The target is the Peptidase M15A C-terminal domain-containing protein from Prevotellaceae: MNRTINTIEKDFFLTPHFSLKEMTSSATATQLHITNCPNATQIARLKALCEHVLEPLRNRFGAIRITSGFRSERLNSALCANSLSQHTFGEAADIYVPNRERGLEMFHFICQHCTFDQLLLERKRKTPSFWLHVSYKSDRRYNRNMAVDLTDHYRDFK

The starting design is a 73-residue minibinder: MSEPIREMLRDYLTSAAPPNPAKDEALVVLARPAAYSRAKLRRALRFFEEHPGEFARYPRAHRLAIERLRRRL

Co-folded model of the target and the binder:
């Protein structure tokens, strides 16, 4: 999963704690030999996402694990994702969450302290872990601050 | 909330499609109906009923969403 697979020619930090390599890494891209390199506009969007959401989150909770950041259109299709994913624009990241309690803390922190576009908290299937999807629009006027927690129903499933 | 509804919500809530405020409100209300006023519930229900084309990819989820919102009203 953490193999460097998209062969970024030059890595650099977008913000103090998040590098281009980290935000573009994909095990699927490596396995399928898919190039996963954002263009300059997509890089600028990734930097804005890191600056306005991921760095504040990291400052509050410590190191966070990005499981998916930028996806090229080819990578997105290979993941069987719907064709118009925010990841392909460079404006979204998925974050590993070890349990629901931590996920809710992160979710509410983002709601209370950040401007963002879409935020989703969901359980990762067939595991005890969770994930957050968060997006940020570089033109702040288009951020909807739209947050949905899909995890409250998992407690009914014992 | 049923898995068909969850699948539809995951898709639309991670999409880069152009914003539609009425659809966005309907999706947010559908995800947690107990958190919203009856006025918002009615508005969300109306959107699902009047715009079936917006949910054509998820016909089962669309039907279940209507049932879920009606149950709260």
């Amino acid at each position: 999963m953490n193999r460097t697979i998209n062969t970024i020619e030059k890595d650099f930090f977008l913000t103090p704690h998040f590098s281009l390599k980290e935000m573009t890494s994909s095990a699927t891209a490596t396995q399928l030999h898919i190039t996963n390199c954002p263009n300059a506009t997509q890089i600028a969007r990734l930097k804005a996402l890191c600056e306005h959401v991921l760095e504040p989150l990291r400052n509050r909770f410590g190191a966070i694990r990005i499981t998916s950041g930028f996806r090229s259109e080819r990578l997105n299709s290979a993941l069987c994702a719907n064709s118009l994913s925010q990841h392909t624009f460079g404006e979204a990241a998925d974050i590993y969450v070890p349990n629901r309690e931590r996920g809710l803390e992160m979710f509410h922190f983002i709601c209370q302290h950040c401007t963002f576009d879409q935020l989703l908290l969901e359980r990762k299937r067939k595991t005890p872990s969770f994930w957050l999807h968060v997006s940020y629009k570089s033109d702040r006027r288009y951020n909807r601050n739209m947050a949905v927690d899909l995890t409250d129903h998992y407690r009914d499933f014992k | 909330m049923s898995e068909p509804i969850r699948e539809m919500l995951r898709d639309y809530l991670t999409s880069a499609a152009p914003p539609n405020p009425a659809k966005d409100e309907a999706l947010v209300v559908l995800a947690r109906p107990a958190a919203y006023s009856r006025a918002k519930l009615r508005r969300a229900l109306r959107f699902f009923e009047e715009h079936p084309g917006e949910f054509a990819r998820y016909p089962r989820a669309h039907r279940l969403a209507i049932e879920r919102l009606r149950r709260r009203l």

Every structure, gain, loss and tie below is a computational estimate, not a measurement.

Q: The binder's A16 nestles against the target's L84, Q86 and F89, with a backbone hydrogen bond to L84. A17 grazes target L84, R32 forms a salt bridge with target D152, and R68 hydrogen-bonds to target H153. Predict the effect of A16Q, A17V, R32M and R68K on complex formation.

A: It is predicted to be strongly disfavoured. Those polar links vanish, and Q16 only brushes target Q86, although M32 meets target V148. Glutamine may be too bulky at 16, but no replacement is isolated.

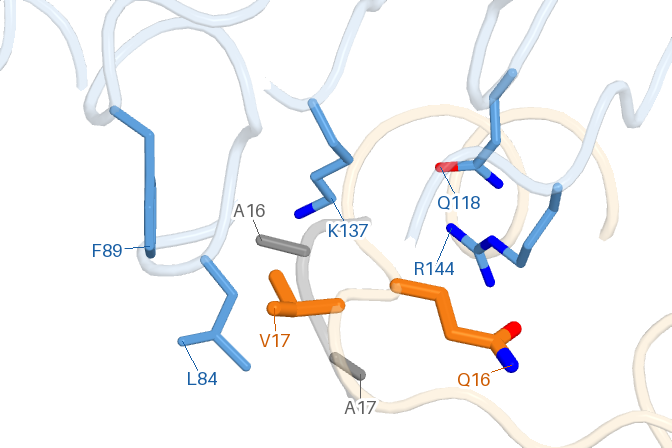
A16Q and A17V near target L84, F89 and R144, with the old binder laid onto the new pose (old side chains gray, new orange, target blue). Each close-up shows one of several predicted models, with close polar atoms joined by dashes; the text follows the consensus of the predictions, so the two can differ.

Q: V28, in the binder's second helix, rests on target M146. Determine whether predicted binding rises after V28G.

A: No, it falls sharply, and no reliable pose emerges. Glycine probably both removes a hydrophobic contact and loosens the helix.

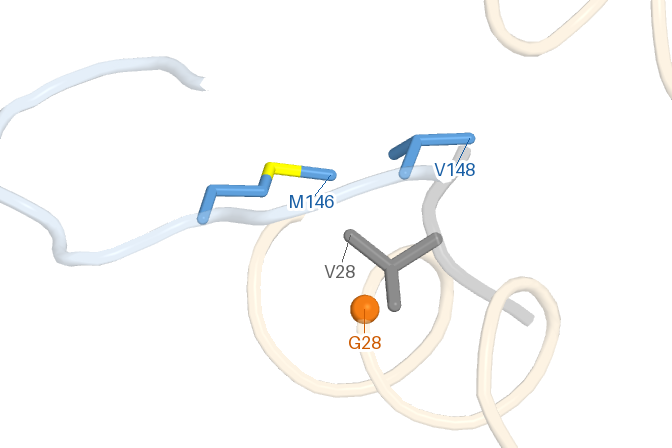
V28G with target M146 and V148.

Q: T14, ending the binder's first helix, lies against target H133 and makes a backbone hydrogen bond with target Q86. Is predicted binding enhanced by T14V?

A: No, it is greatly diminished. V14 touches target L120 and H133, but the backbone bond disappears. Valine is nearly threonine's shape, so the hydroxyl may help position this segment.

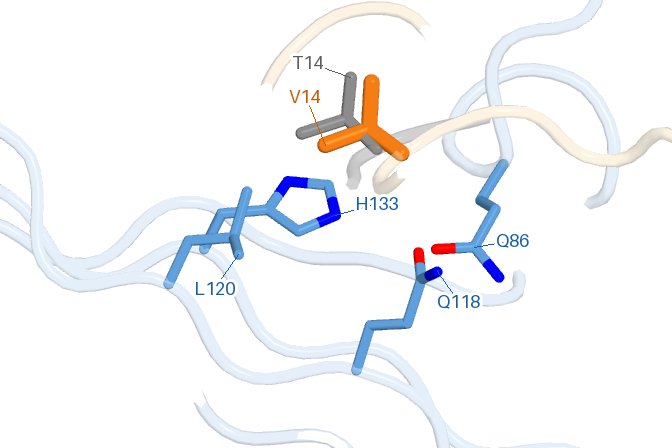
T14V with target Q86, L120 and H133.

Q: The binder's D24 forms a salt bridge with target R144 and contacts target M146, which binder L27 skims. A16 and A17 sit by target L84. Do A16M, A17Q, D24H and L27A compromise predicted binding?

A: Yes, severely, leaving no dependable pose. Crowding at 16 or losing the charge at 24 could each contribute.

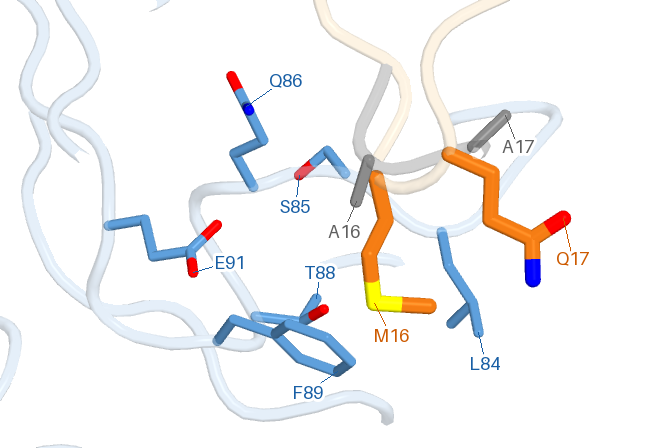
A16M and A17Q with target L84, Q86 and F89.

Q: The binder's loop residue R32 pairs with target D152. Is predicted binding worse or better with R32N?

A: Neither; it is about the same, and R32 stays. N32 makes no lasting target contact, so the salt bridge seems dispensable, perhaps because water competes for the charges.

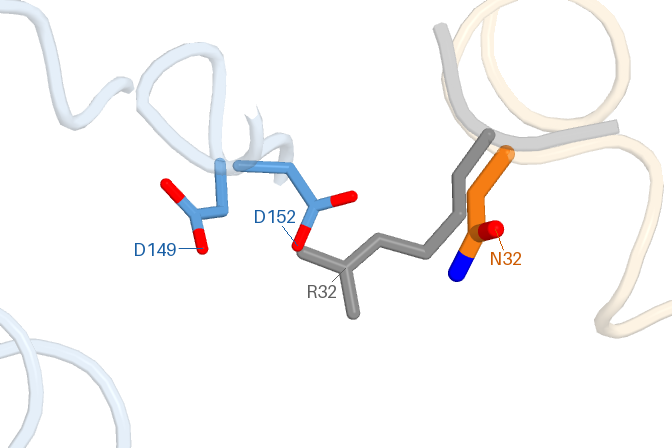
R32N with target D149 and D152.

Q: The binder's A16 tucks against target L84, Q86 and F89. Predict the effect of A16G on complex formation.

A: It is predicted to be heavily disfavoured. G16 keeps the backbone bond to target L84 but loses the packing, and binder R6 lets go of target E122 and L150. Alanine's methyl likely fills a small space and steadies the loop.

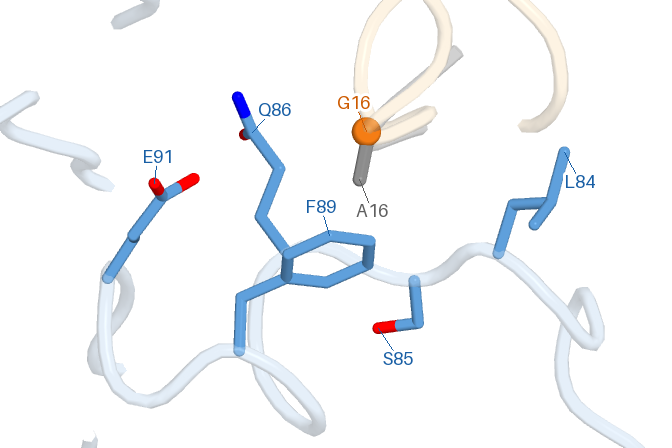
A16G with target L84, Q86 and F89.

Q: R10, in the binder's first helix, lies along target L120 and forms a salt bridge with target E122, near the target's positive R125. Determine whether predicted binding rises after R10A.

A: No, it drops steeply. A10 hardly reaches the target, and binder R6 also loses its bridge to E122. Arginine's reach and charge apparently outweigh any repulsion.

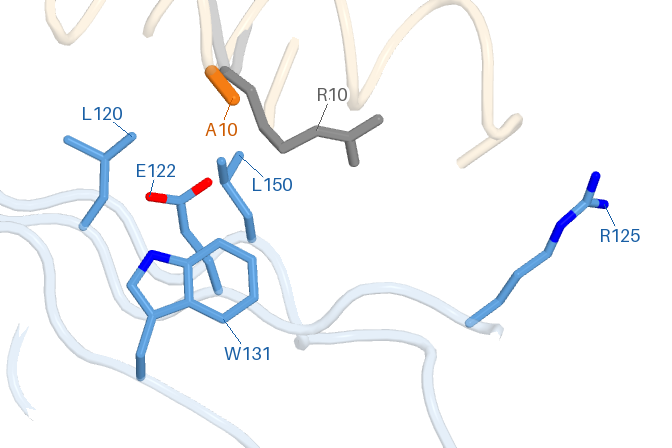
R10A with target L120, E122 and R125.

Q: The binder's S15 hydrogen-bonds to the backbone of target L84 and, through its own backbone, to target Q118. R32 and R68 engage target D152 and H153, while A61 has no stable contact. Is predicted binding enhanced by S15L, R32D, A61R and R68F?

A: No, it is much diminished. L15 leans on target L84 without either hydrogen bond, and the other new residues make no persistent contact. Losing serine's hydroxyl is a plausible but unisolated cause.

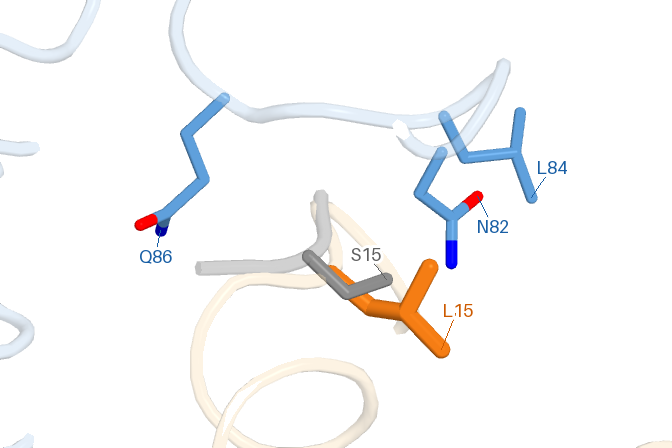
S15L with target N82, L84 and Q86.

Q: The binder's S15, A16 and A17 run past target L84, and R32 pairs with target D152. Do S15D, A16D, A17P and R32E compromise predicted binding?

A: Yes, badly, and no trustworthy pose is found. Aspartates may be costly to bury near target F89 and E91, and proline may distort the loop.

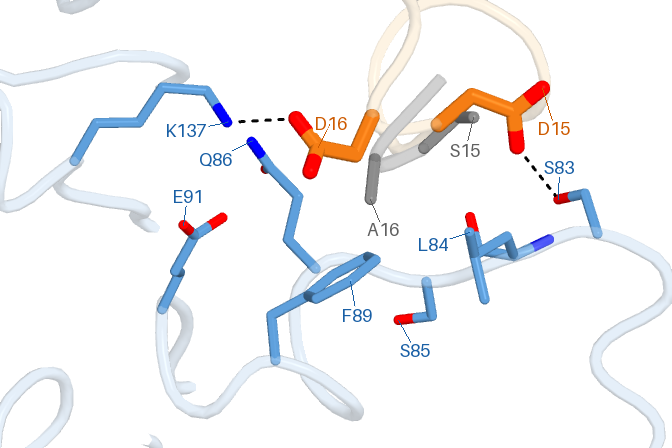
S15D and A16D with target L84, F89 and E91.

Q: The binder's R6 forms a salt bridge with target E122, hydrogen-bonds to target L150's backbone and touches target Y154. A17 grazes target L84, L27 grazes target M146, and A31 grazes target V148, L150 and H153. Is predicted binding worse or better with R6N, A17Q, L27I and A31V?

A: Better, and this becomes the working design. N6 trades arginine's contacts for packing against target L150, Q17 hydrogen-bonds to target Q118, and I27 and V31 settle onto target M146 and V148. Binder R10 and Y12 also gain contact with target W131 and M146, respectively. Closer hydrophobic packing may explain the gain, though no single replacement can claim it.

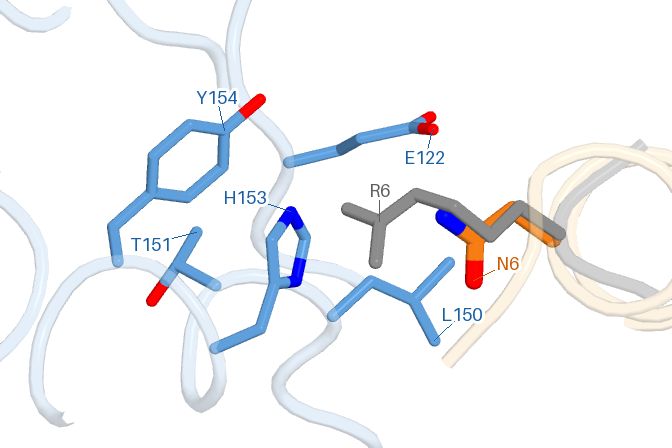
R6N with target E122, L150 and Y154.

Q: The binder's L13 sits against target L120, M146 and V148, its backbone hydrogen-bonded to target Q118. Predict the effect of L13M on complex formation.

A: It is predicted to be favoured, and M13 joins the working design. Methionine keeps those contacts and also presses against Q118. Its flexible, unbranched chain probably fits this patch more closely.

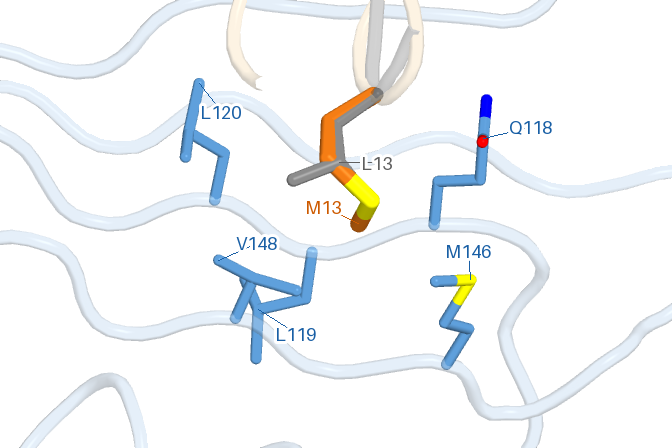
L13M with target Q118, L120, M146 and V148.

Q: The binder's R10 now spans target L120 and W131 while pairing with target E122. Determine whether predicted binding rises after R10N.

A: No, it falls. N10 hydrogen-bonds to E122 and still touches W131, but loses L120 and the salt bridge. As with alanine, a shorter, neutral side chain seems an incomplete substitute.

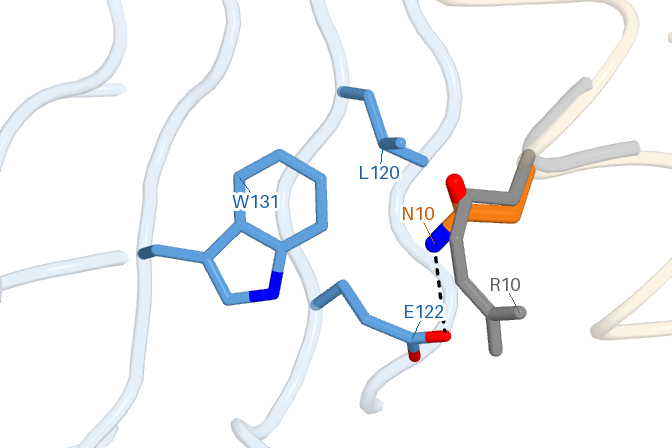
R10N with target L120, E122 and W131.

Q: The binder's N6 contacts target L150, M13 covers the patch around target L120, Q17 now only brushes target L84 and R144, and V31 meets target V148. Is predicted binding enhanced by N6R, M13L, Q17A and V31A?

A: No, it is diminished. R6 regains target E122, L13 and A31 keep their predecessors' partners, and binder D11 loses its hydrogen bond to target N82. The contacts explain little, but with only I27 differing from the start, at least one reverted position evidently matters.

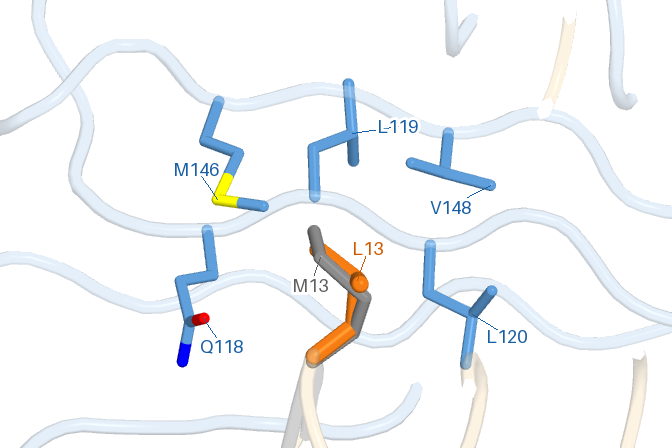
M13L with target Q118, L120, M146 and V148.

Q: I27, in the binder's second helix, rests against target M146. Does I27D compromise predicted binding relative to the working design?

A: Yes, greatly, with no credible pose remaining. A charge probably suits this hydrophobic surface poorly, and aspartate also tends to weaken helices.

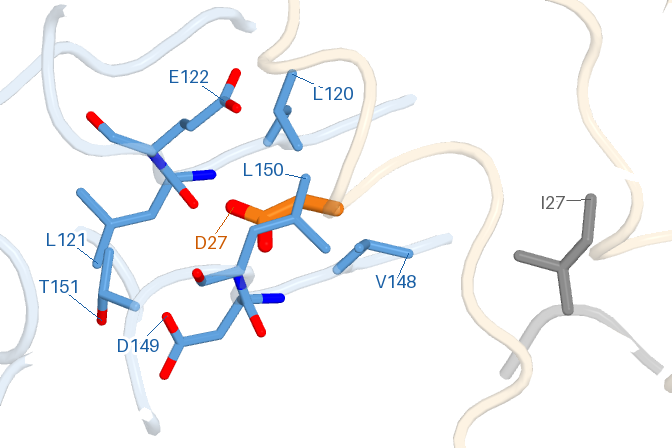
I27D with target L120, V148 and L150, the variant laid onto the earlier design's pose.

Q: The binder's N6 touches target L150, S15 now hydrogen-bonds to target N82 and Q118, P19 has no regular partner, and D24 pairs with target R144. Is predicted binding worse or better with N6D, S15T, P19A and D24S?

A: Much worse. D6 gains a salt bridge with target R155, but T15 loses the N82 hydrogen bond and S24 the R144 bridge. Binder R10 also slips off target L120 and W131. Any of these losses could contribute.

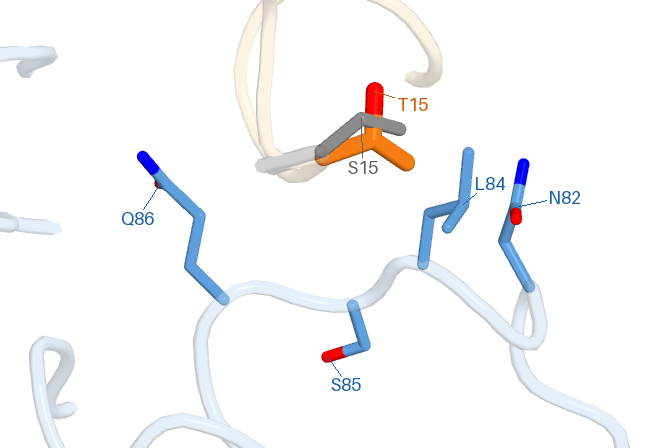
S15T with target N82, L84 and Q86.

Q: The binder's R10 engages target L120, E122 and W131, Y12 meets target M146, A16 fits against target Q86 and F89, and P19 has no settled contact. Predict the effect of R10K, Y12F, A16G and P19L on complex formation.

A: It is predicted to be strongly disfavoured, and the pose is uncertain. A16G alone was damaging earlier and may be enough here, so the other replacements cannot be judged.

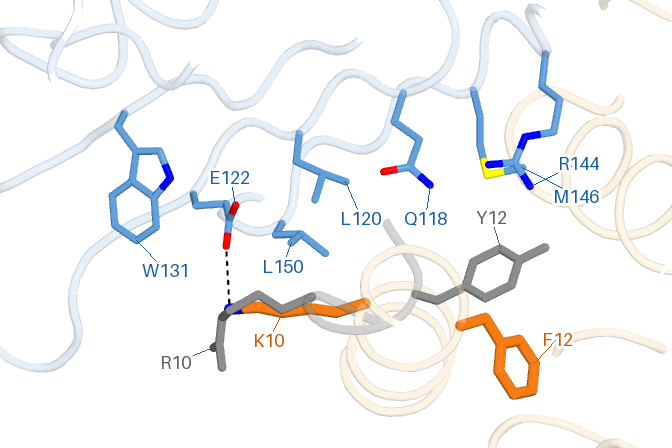
R10K and Y12F with target E122, W131 and M146.

The best design overall carries R6N, L13M, A17Q, L27I and A31V, and is predicted to bind better than the start, with a confidently modelled interface: MSEPINEMLRDYMTSAQPPNPAKDEAIVVLVRPAAYSRAKLRRALRFFEEHPGEFARYPRAHRLAIERLRRRL

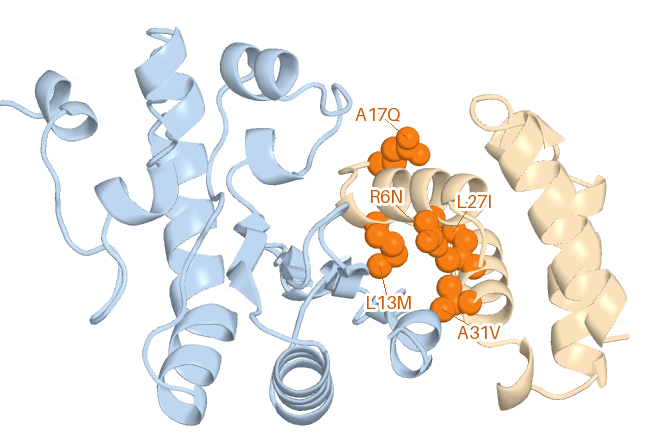
The final complex, target pale blue and binder pale orange, with side chains that differ from the start as orange spheres.

The predictions favour hydrophobic cover for the target's L120, M146 and V148: methionine over leucine at binder position 13, isoleucine at 27 and valine at 28. They favour arginine at 10, reaching across target L120 and W131 to E122, threonine at 14 beside target H133, and alanine at 16 against target Q86 and F89.

Binder S15 and D24, bonding to target N82 and R144, look worth keeping, and N6, Q17 and V31 accompany a predicted gain, though all were changed only in groups. The salt bridge from binder position 32 appears optional. The predictions argue against glycine at 16 or 28, valine at 14, short neutral residues at 10, aspartate at 27 and, less certainly, bulky or charged side chains at 15 and 16.